Design review of a minibinder against a Neomicrococcus N-acetyltransferase domain-containing protein

The target was an N-acetyltransferase domain-containing protein from Neomicrococcus.

Target sequence, possibly a single domain of the protein: MSDDQFSVHFADHPSRFELRDGDKAIGEARFKDVEVDGQAQRIFYHTVVSEEYGGQGLAGRLAAYALQRAEAENRVVVPVCPYIKAYVAKHPEYQTNSTAAQPRHLELLNSGGK

Starting binder sequence: GGLELSESESEPYIKLLAKDLMSNVKLAMENKSKKQFRKTYKAHKKALKEYKISIKALKKELPKDVVDYIDEVEKDGDDDDDDDDDDD

A model of the two together, with the target as the first chain:
Amino acid sequence: MSDDQFSVHFADHPSRFELRDGDKAIGEARFKDVEVDGQAQRIFYHTVVSEEYGGQGLAGRLAAYALQRAEAENRVVVPVCPYIKAYVAKHPEYQTNSTAAQPRHLELLNSGGK
Amino acid sequence: GGLELSESESEPYIKLLAKDLMSNVKLAMENKSKKQFRKTYKAHKKALKEYKISIKALKKELPKDVVDYIDEVEKDGDDDDDDDDDDD
Repeated sequence: MSDDQFSVHFADHPSRFELRDGDKAIGEARFKDVEVDGQAQRIFYHTVVSEEYGGQGLAGRLAAYALQRAEAENRVVVPVCPYIKAYVAKHPEYQTNSTAAQPRHLELLNSGGK
Repeated sequence: GGLELSESESEPYIKLLAKDLMSNVKLAMENKSKKQFRKTYKAHKKALKEYKISIKALKKELPKDVVDYIDEVEKDGDDDDDDDDDDD
């Protein structure tokens, strides 16, 4: 899948997609799965990628993986973290499976619920 | 669009963005690269503006050394470009 030295791996506690160089974590996109108004949603609330690997588009690859994964799992993306929000704004192909963050999403992130 | 965030709703959002930005600033300081930081900071400013939250409110949640770094990079903004389009 990532066939070179880089791969994206699901990890828990907290739920996240972790970008790795071999076994070394070099970035992550954290998310929380929720149901809002009967709709399964995935709230992305924190994204960071190491600049040591700059110039390879790794942050964008992580974002694309995360967004494609949500679509495959039938979850609507809620971009709270600014990086994913900006990425969706620049890539129309992900906009139809995304919805704007609302105050209730912020409450779900801060209530300590799942 | 929707309603603006109330004060009680804005505070947790500001703190969340501050932690997110702080992690990114720390990596930028370690790597001596401003390119990813500039993208991230621009995205933070745009997100705050959408909810009509001032950038000053975000900076109040950040350590002084982080704020000083941000201010230095803003002063140098015209010299740095995003030459790497692979982040798309």

All structures and binding effects described here were predicted by computation rather than measured.

The first candidate carried D20A in the binder's first helix. D20 had rested against the target's H46 and hydrogen-bonded both to that residue and to the backbone of T47. Computed against the starting design, the swap was strongly negative for binding. No reliable placement of the binder emerged, so there were no new contacts to read. Alanine has no side-chain group that can accept a hydrogen bond, which suggests that the aspartate had anchored the helix to this target strand. The starting sequence remained the working design.

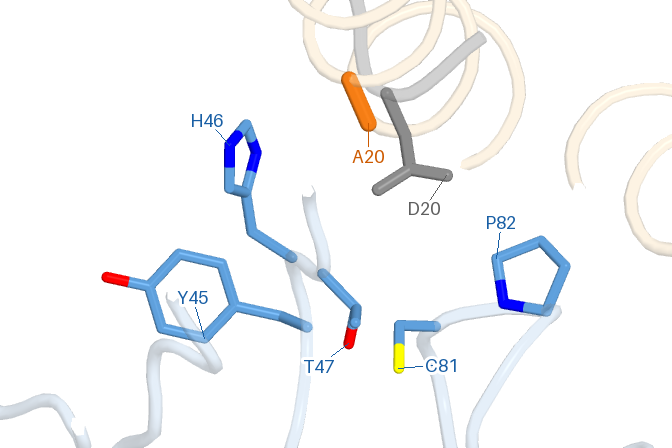
The binder's D20A swap, with the old side chain in gray, the new one in orange, and target residues Y45, H46, T47, C81 and P82 in blue. Only one of the repeated predictions is pictured each time, with dashes for its possible hydrogen bonds; the description keeps to bonds found in a majority of the models.

E50L, in the binder's second helix, replaced a glutamate that had formed a salt bridge with the target's K85. Predicted binding after this swap was reduced, and it was set aside. The leucine only grazed K85, so the binder had probably given up a charge pair without getting useful nonpolar contact in return.

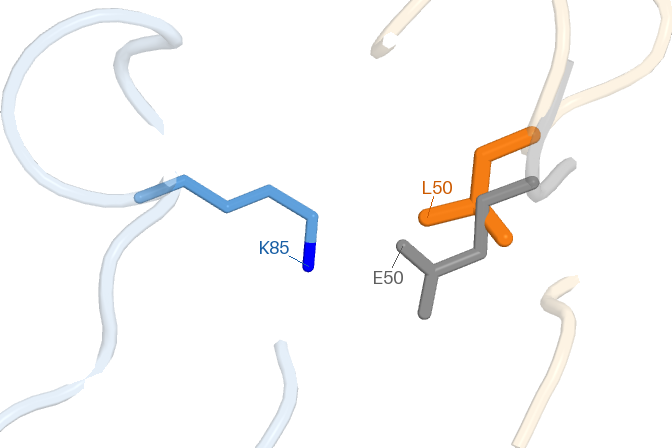
The binder's E50L swap beside target residue K85.

L16Y changed a first-helix leucine that had lain against the target's Y45 and V80. In the model, this made the binder less sticky toward the target, and the leucine stayed. The tyrosine met the target's L109 and hydrogen-bonded to N110, while binder P12 picked up target L106. The larger side chain had left the patch that leucine covered, and its new partners apparently did not make up the difference.

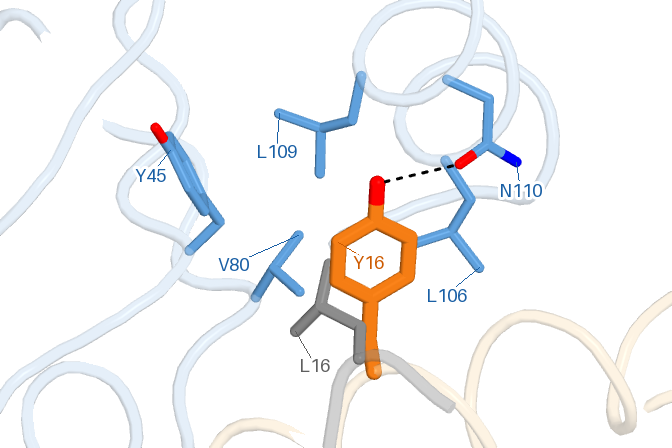
L16Y on the binder, shown with target residues Y45, V80, L106, L109 and N110.

D87N removed a charge from the binder's acidic tail, where D87 had only brushed the target's G57, L58, G60 and Y83. The predicted stability of the complex was essentially unchanged, and the swap was not kept. The asparagine stayed in faint contact with G57, and elsewhere binder F37 gained a backbone hydrogen bond to target E51. This tail position was probably too loosely engaged for its charge to matter much.

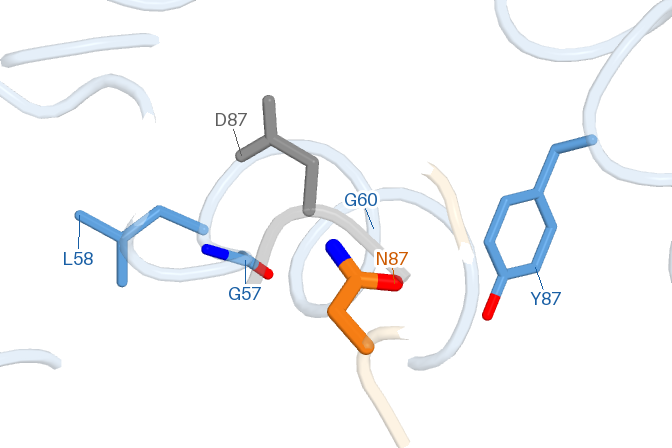
D87N near target residues G57, L58, G60 and Y87, with the old binder laid onto the new pose.

L16F put phenylalanine in place of the binder leucine that touched the target's Y45 and V80. This candidate was predicted to bind less strongly than the working design and was dropped. The ring settled against the target's L109 and N110, and the backbone bond from binder F37 to target E51 appeared again. Since phenylalanine behaved much like tyrosine, the likely trouble was the bulk or shape of the ring rather than the hydroxyl group.

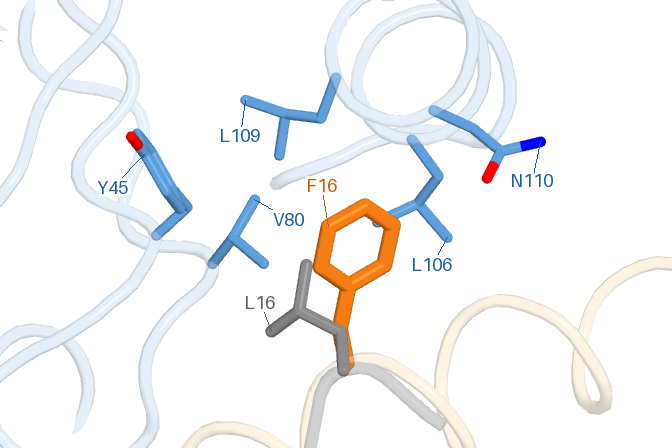
L16F on the binder, shown with target residues Y45, V80, L106, L109 and N110.

N24V altered a first-helix asparagine that had hydrogen-bonded to the backbone of the target's T47 and leaned on V48. When introduced into the binder, it impaired predicted binding, so N24 was retained. Valine kept the V48 contact but could not make the hydrogen bond, a plausible cause of the decline. Binder A28, S33 and K35 all gained contacts with target E51 without rescuing the candidate.

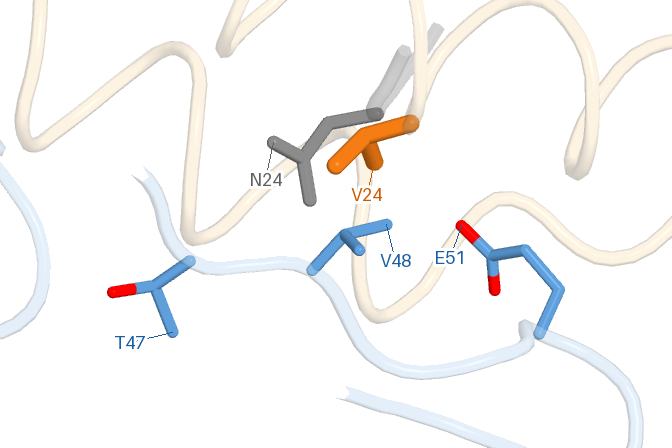
The binder's N24V swap with target residues T47, V48 and E51.

H44I replaced a second-helix histidine that had sat against the target's P82. Compared with the working design, the computed effect on binding was strongly negative, and the swap was discarded. Isoleucine still touched P82, and binder L3 gained a contact with target Q102. The contacts did not explain so large a loss.

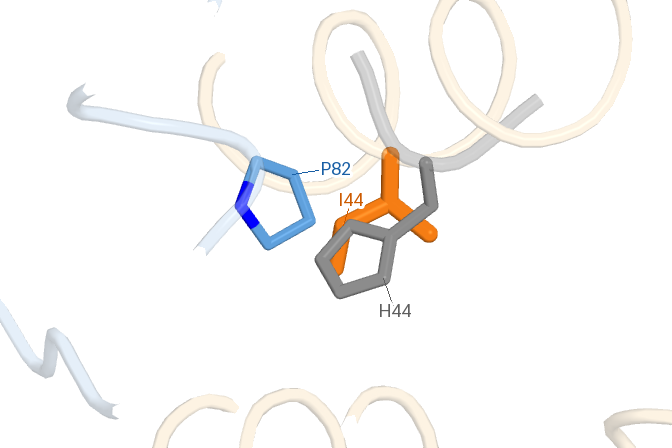
The binder's H44I swap beside target residue P82.

D88V changed the binder's C-terminal residue, which had made only glancing contact with the target's Y87 and H91. Modelled binding afterward was about the same, and the working design stood. The valine lay against the target's Y83 and A86, while binder L3 reached target Q102 and binder F37 made its backbone bond to target E51. A chain end is often mobile, which may be why a new nonpolar contact there brought no clear benefit.

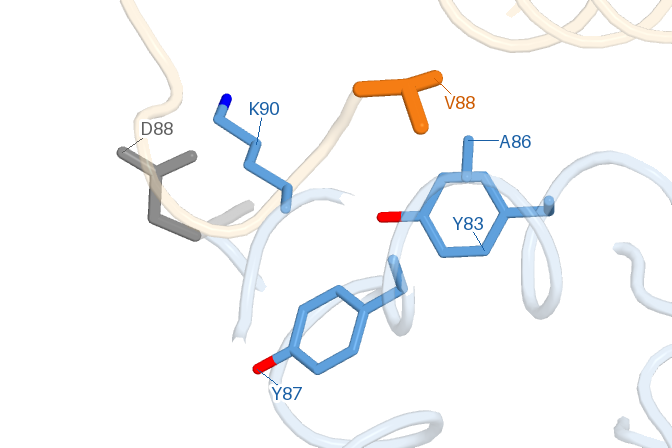
D88V near target residues Y83, A86, Y87 and K90, with the old binder laid onto the new pose.

N31S shortened a first-helix residue that had skimmed the target loop at S50, E51 and E52. In the prediction, the binder became neither more nor less sticky to any clear degree, and the swap was left out. Serine rested against target E51, which also formed the backbone bond with binder F37. Either small polar side chain seemed acceptable beside this loop.

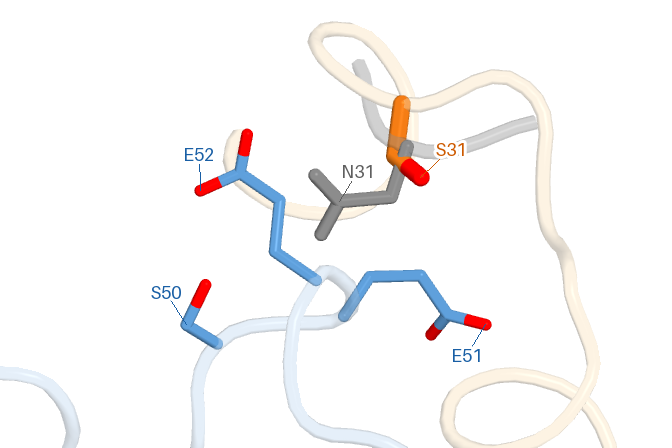
N31S on the binder, shown with target residues S50, E51 and E52.

H44S put a small polar residue in place of the binder histidine that lay on the target's P82. The swap was predicted to destabilize the complex and was not adopted. Serine kept the P82 contact, and binder A28, S33 and F37 gained contacts with target E51. The loss was milder than with isoleucine. Both replacements still reached the proline, so histidine may have offered a better fit through its flat ring, though the contacts alone did not establish that.

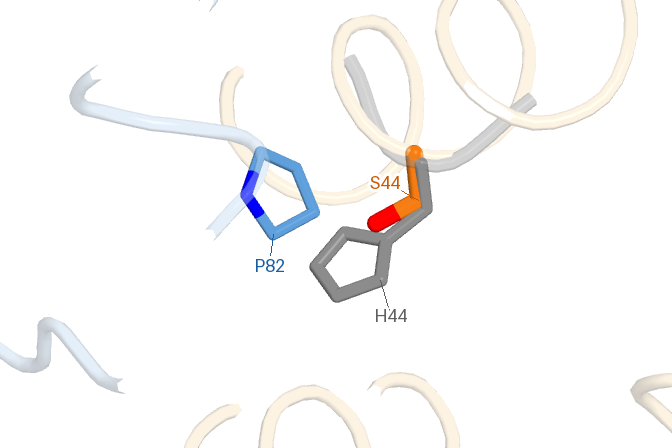
The binder's H44S swap beside target residue P82.

Y51D replaced a second-helix tyrosine that had hydrogen-bonded to the backbone of the target's A101. This candidate was predicted to bind more strongly than the working design and took its place, so Y51D was carried forward. The aspartate had no steady partner on the target. Elsewhere, binder L3 gained target Q102 and binder S23 gained target V48, while binder Y13 lost target V80. Removing the bulky ring may have let the binder settle differently, but no direct contact of the new residue explained the gain.

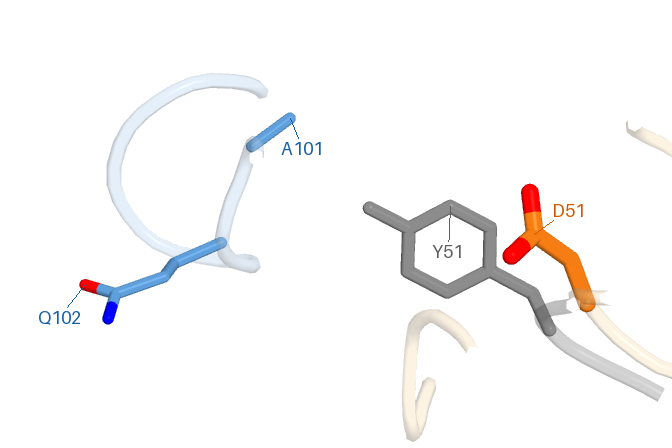
The binder's Y51D swap with target residues A101 and Q102.

L3V shortened a leucine in the binder's N-terminal loop that lay across the target's A101, Q102 and P103. Introduced into the new working design, it severely impaired predicted binding and was rejected. Valine barely reached A101. Binder L16 gained target V80, binder S23 lost target V48, and binder E9 moved away from the like-charged target E107. Leucine's extra reach probably mattered for holding the loop against the target, since even relief of that possible repulsion did not offset the loss.

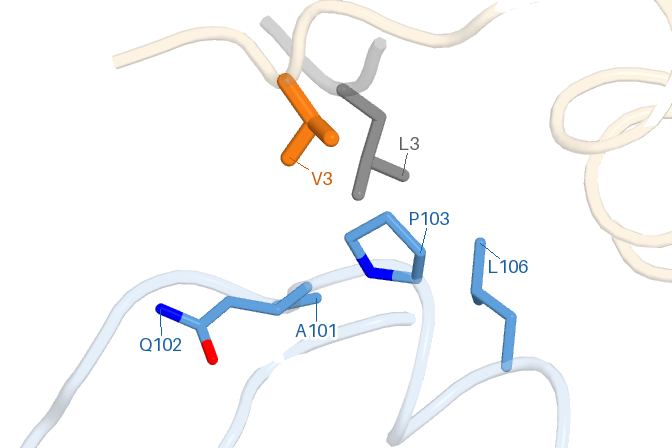
L3V on the binder, shown with target residues A101, Q102, P103 and L106.

E50W exchanged the binder glutamate that paired with the target's K85 for tryptophan. Computed against the working design, the result was roughly flat for binding, and E50 stayed. The indole spread over the target's K85, A86 and A89. Binder Q36 gained hydrogen bonds to the target backbone at V49 and E51, while binder S23 and N31 lost touch with target V48 and E52, respectively. Broad contact with this target helix may have compensated for the salt bridge in a way the smaller leucine could not.

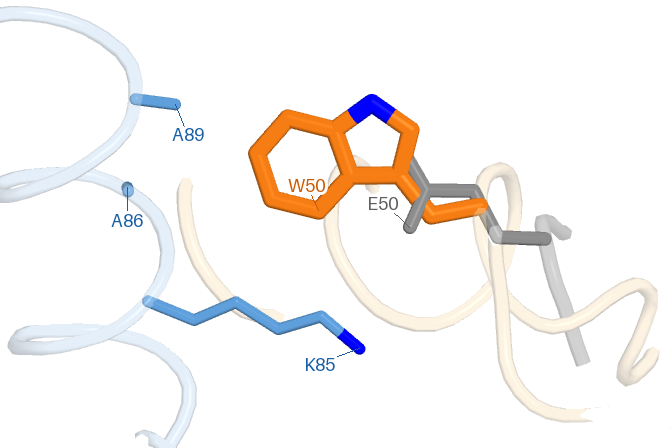
The binder's E50W swap with target residues K85, A86 and A89.

N24Y placed tyrosine where the binder's asparagine had bonded to the backbone of target T47 and touched V48. Predicted binding after the swap was sharply reduced, and it was not kept. The tyrosine still hydrogen-bonded to that backbone and pressed against T47 and V48. Binder L3 also gained target L106, and binder S23 bonded to target H46. These contacts did not account for the drop, although a much longer side chain might have disturbed the spacing between helix and strand even while preserving the bond.

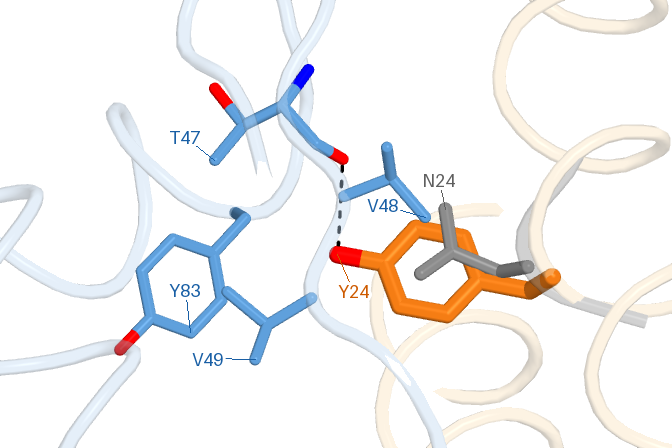
N24Y on the binder, shown with target residues T47, V48, V49 and Y83.

L16H changed a binder leucine that, in this working design, rested on the target's Y45. In the model, the swap left the binder far less sticky toward the target, and it was set aside. Histidine stayed on Y45 and added a hydrogen bond to its backbone. The cost of burying a polar ring may have outweighed that bond. Together with the tyrosine and phenylalanine results, this suggested a site suited to an aliphatic side chain of leucine's size.

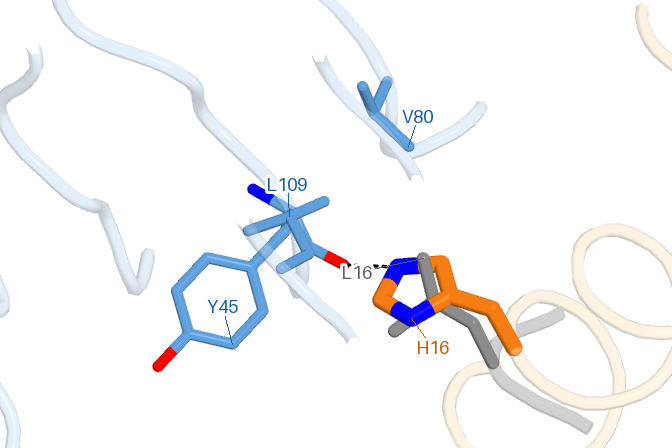
The binder's L16H swap with target residues Y45, V80 and L109.

N24F introduced phenylalanine at the binder asparagine that engaged the target's T47 backbone and V48. The swap was predicted to destabilize the complex greatly and was discarded. The binder could not be positioned with confidence. Phenylalanine combined valine's lack of a hydrogen-bonding group with nearly the bulk of tyrosine, so the position probably needed a side chain that was both compact and polar.

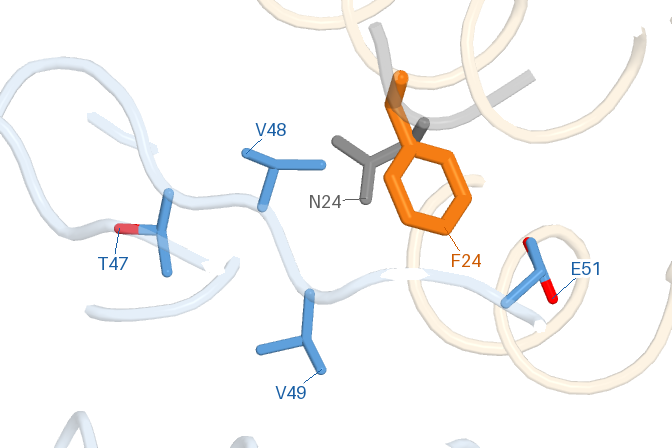
N24F on the binder, shown with target residues T47, V48, V49 and E51.

L5A trimmed a leucine in the binder's N-terminal loop that had nestled against the target's P103 and L106. This candidate was expected to bind far less strongly than the working design, so L5 was retained. Alanine made no lasting target contact. Binder Y13 regained target V80, binder S23 lost target V48, and binder E9 drew away from target E107. As with L3V, a shorter side chain seemed to loosen the loop's nonpolar hold on the region around P103.

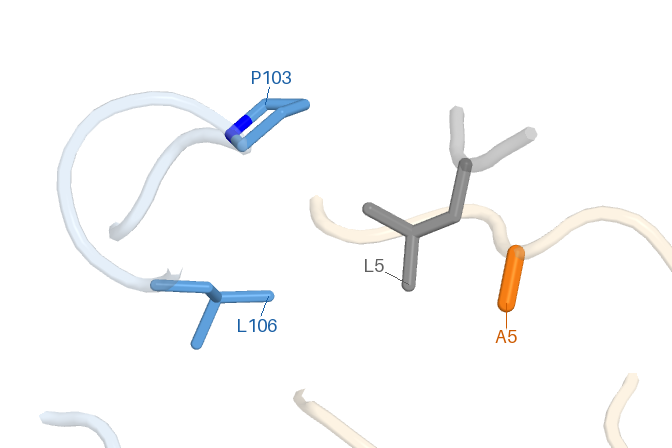
The binder's L5A swap with target residues P103 and L106.

L17M replaced a first-helix leucine that had touched the target's P82. When introduced into the binder, it improved predicted binding and joined the working design. Methionine kept the P82 contact, binder Q36 gained hydrogen bonds to the target backbone at V49 and E51, and binder S23 lost target V48. The flexible, unbranched side chain may have fitted the proline more closely. The same Q36 bonds had appeared with E50W without a net gain, so they could not safely be given the credit.

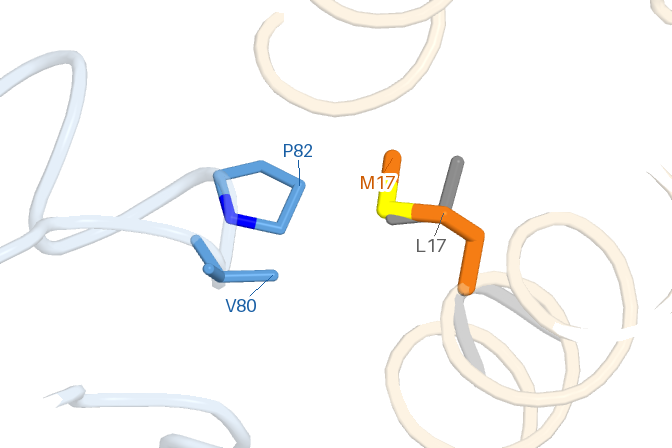
The binder's L17M swap with target residues V80 and P82.

The best design overall was L17M+Y51D, whose predicted binding was far better than that of the starting design and whose interface was modelled with confidence.

Final binder sequence: GGLELSESESEPYIKLMAKDLMSNVKLAMENKSKKQFRKTYKAHKKALKEDKISIKALKKELPKDVVDYIDEVEKDGDDDDDDDDDDD

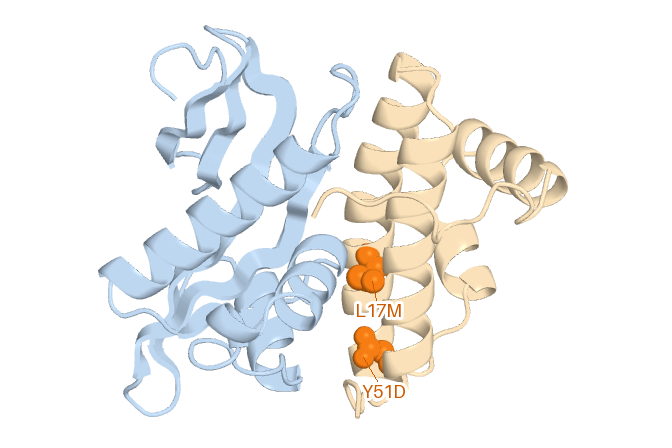
The whole final complex, with the target in pale blue, the binder in pale orange, and the side chains that differ from the start as orange spheres.

Taken together, the predictions favored a binder that met the target strand from Y45 to V48 with closely matched side chains. That meant aspartate at binder position 20 for target H46 and the T47 backbone, compact, polar asparagine at 24 for the same backbone, and leucine at 16 against target Y45. They also favored leucines at binder positions 3 and 5, long enough to cover the target from A101 to P103 and at L106. Around target P82, methionine was preferred to leucine at binder position 17, and histidine to isoleucine or serine at 44. Target K85 was served about equally by a salt bridge or a broad tryptophan contact from binder position 50. At binder position 51, an aspartate with no steady contact did better than a hydrogen-bonded tyrosine.

The predictions argued against shortening the binder's N-terminal leucines, removing the polar groups at 20 or 24, placing rings at 16 or 24, and using leucine at 50. The swaps tried at binder positions 31, 87 and 88 made little difference. New contacts alone were a poor guide, particularly those with target E51, which appeared in candidates with better, unchanged and worse predicted binding.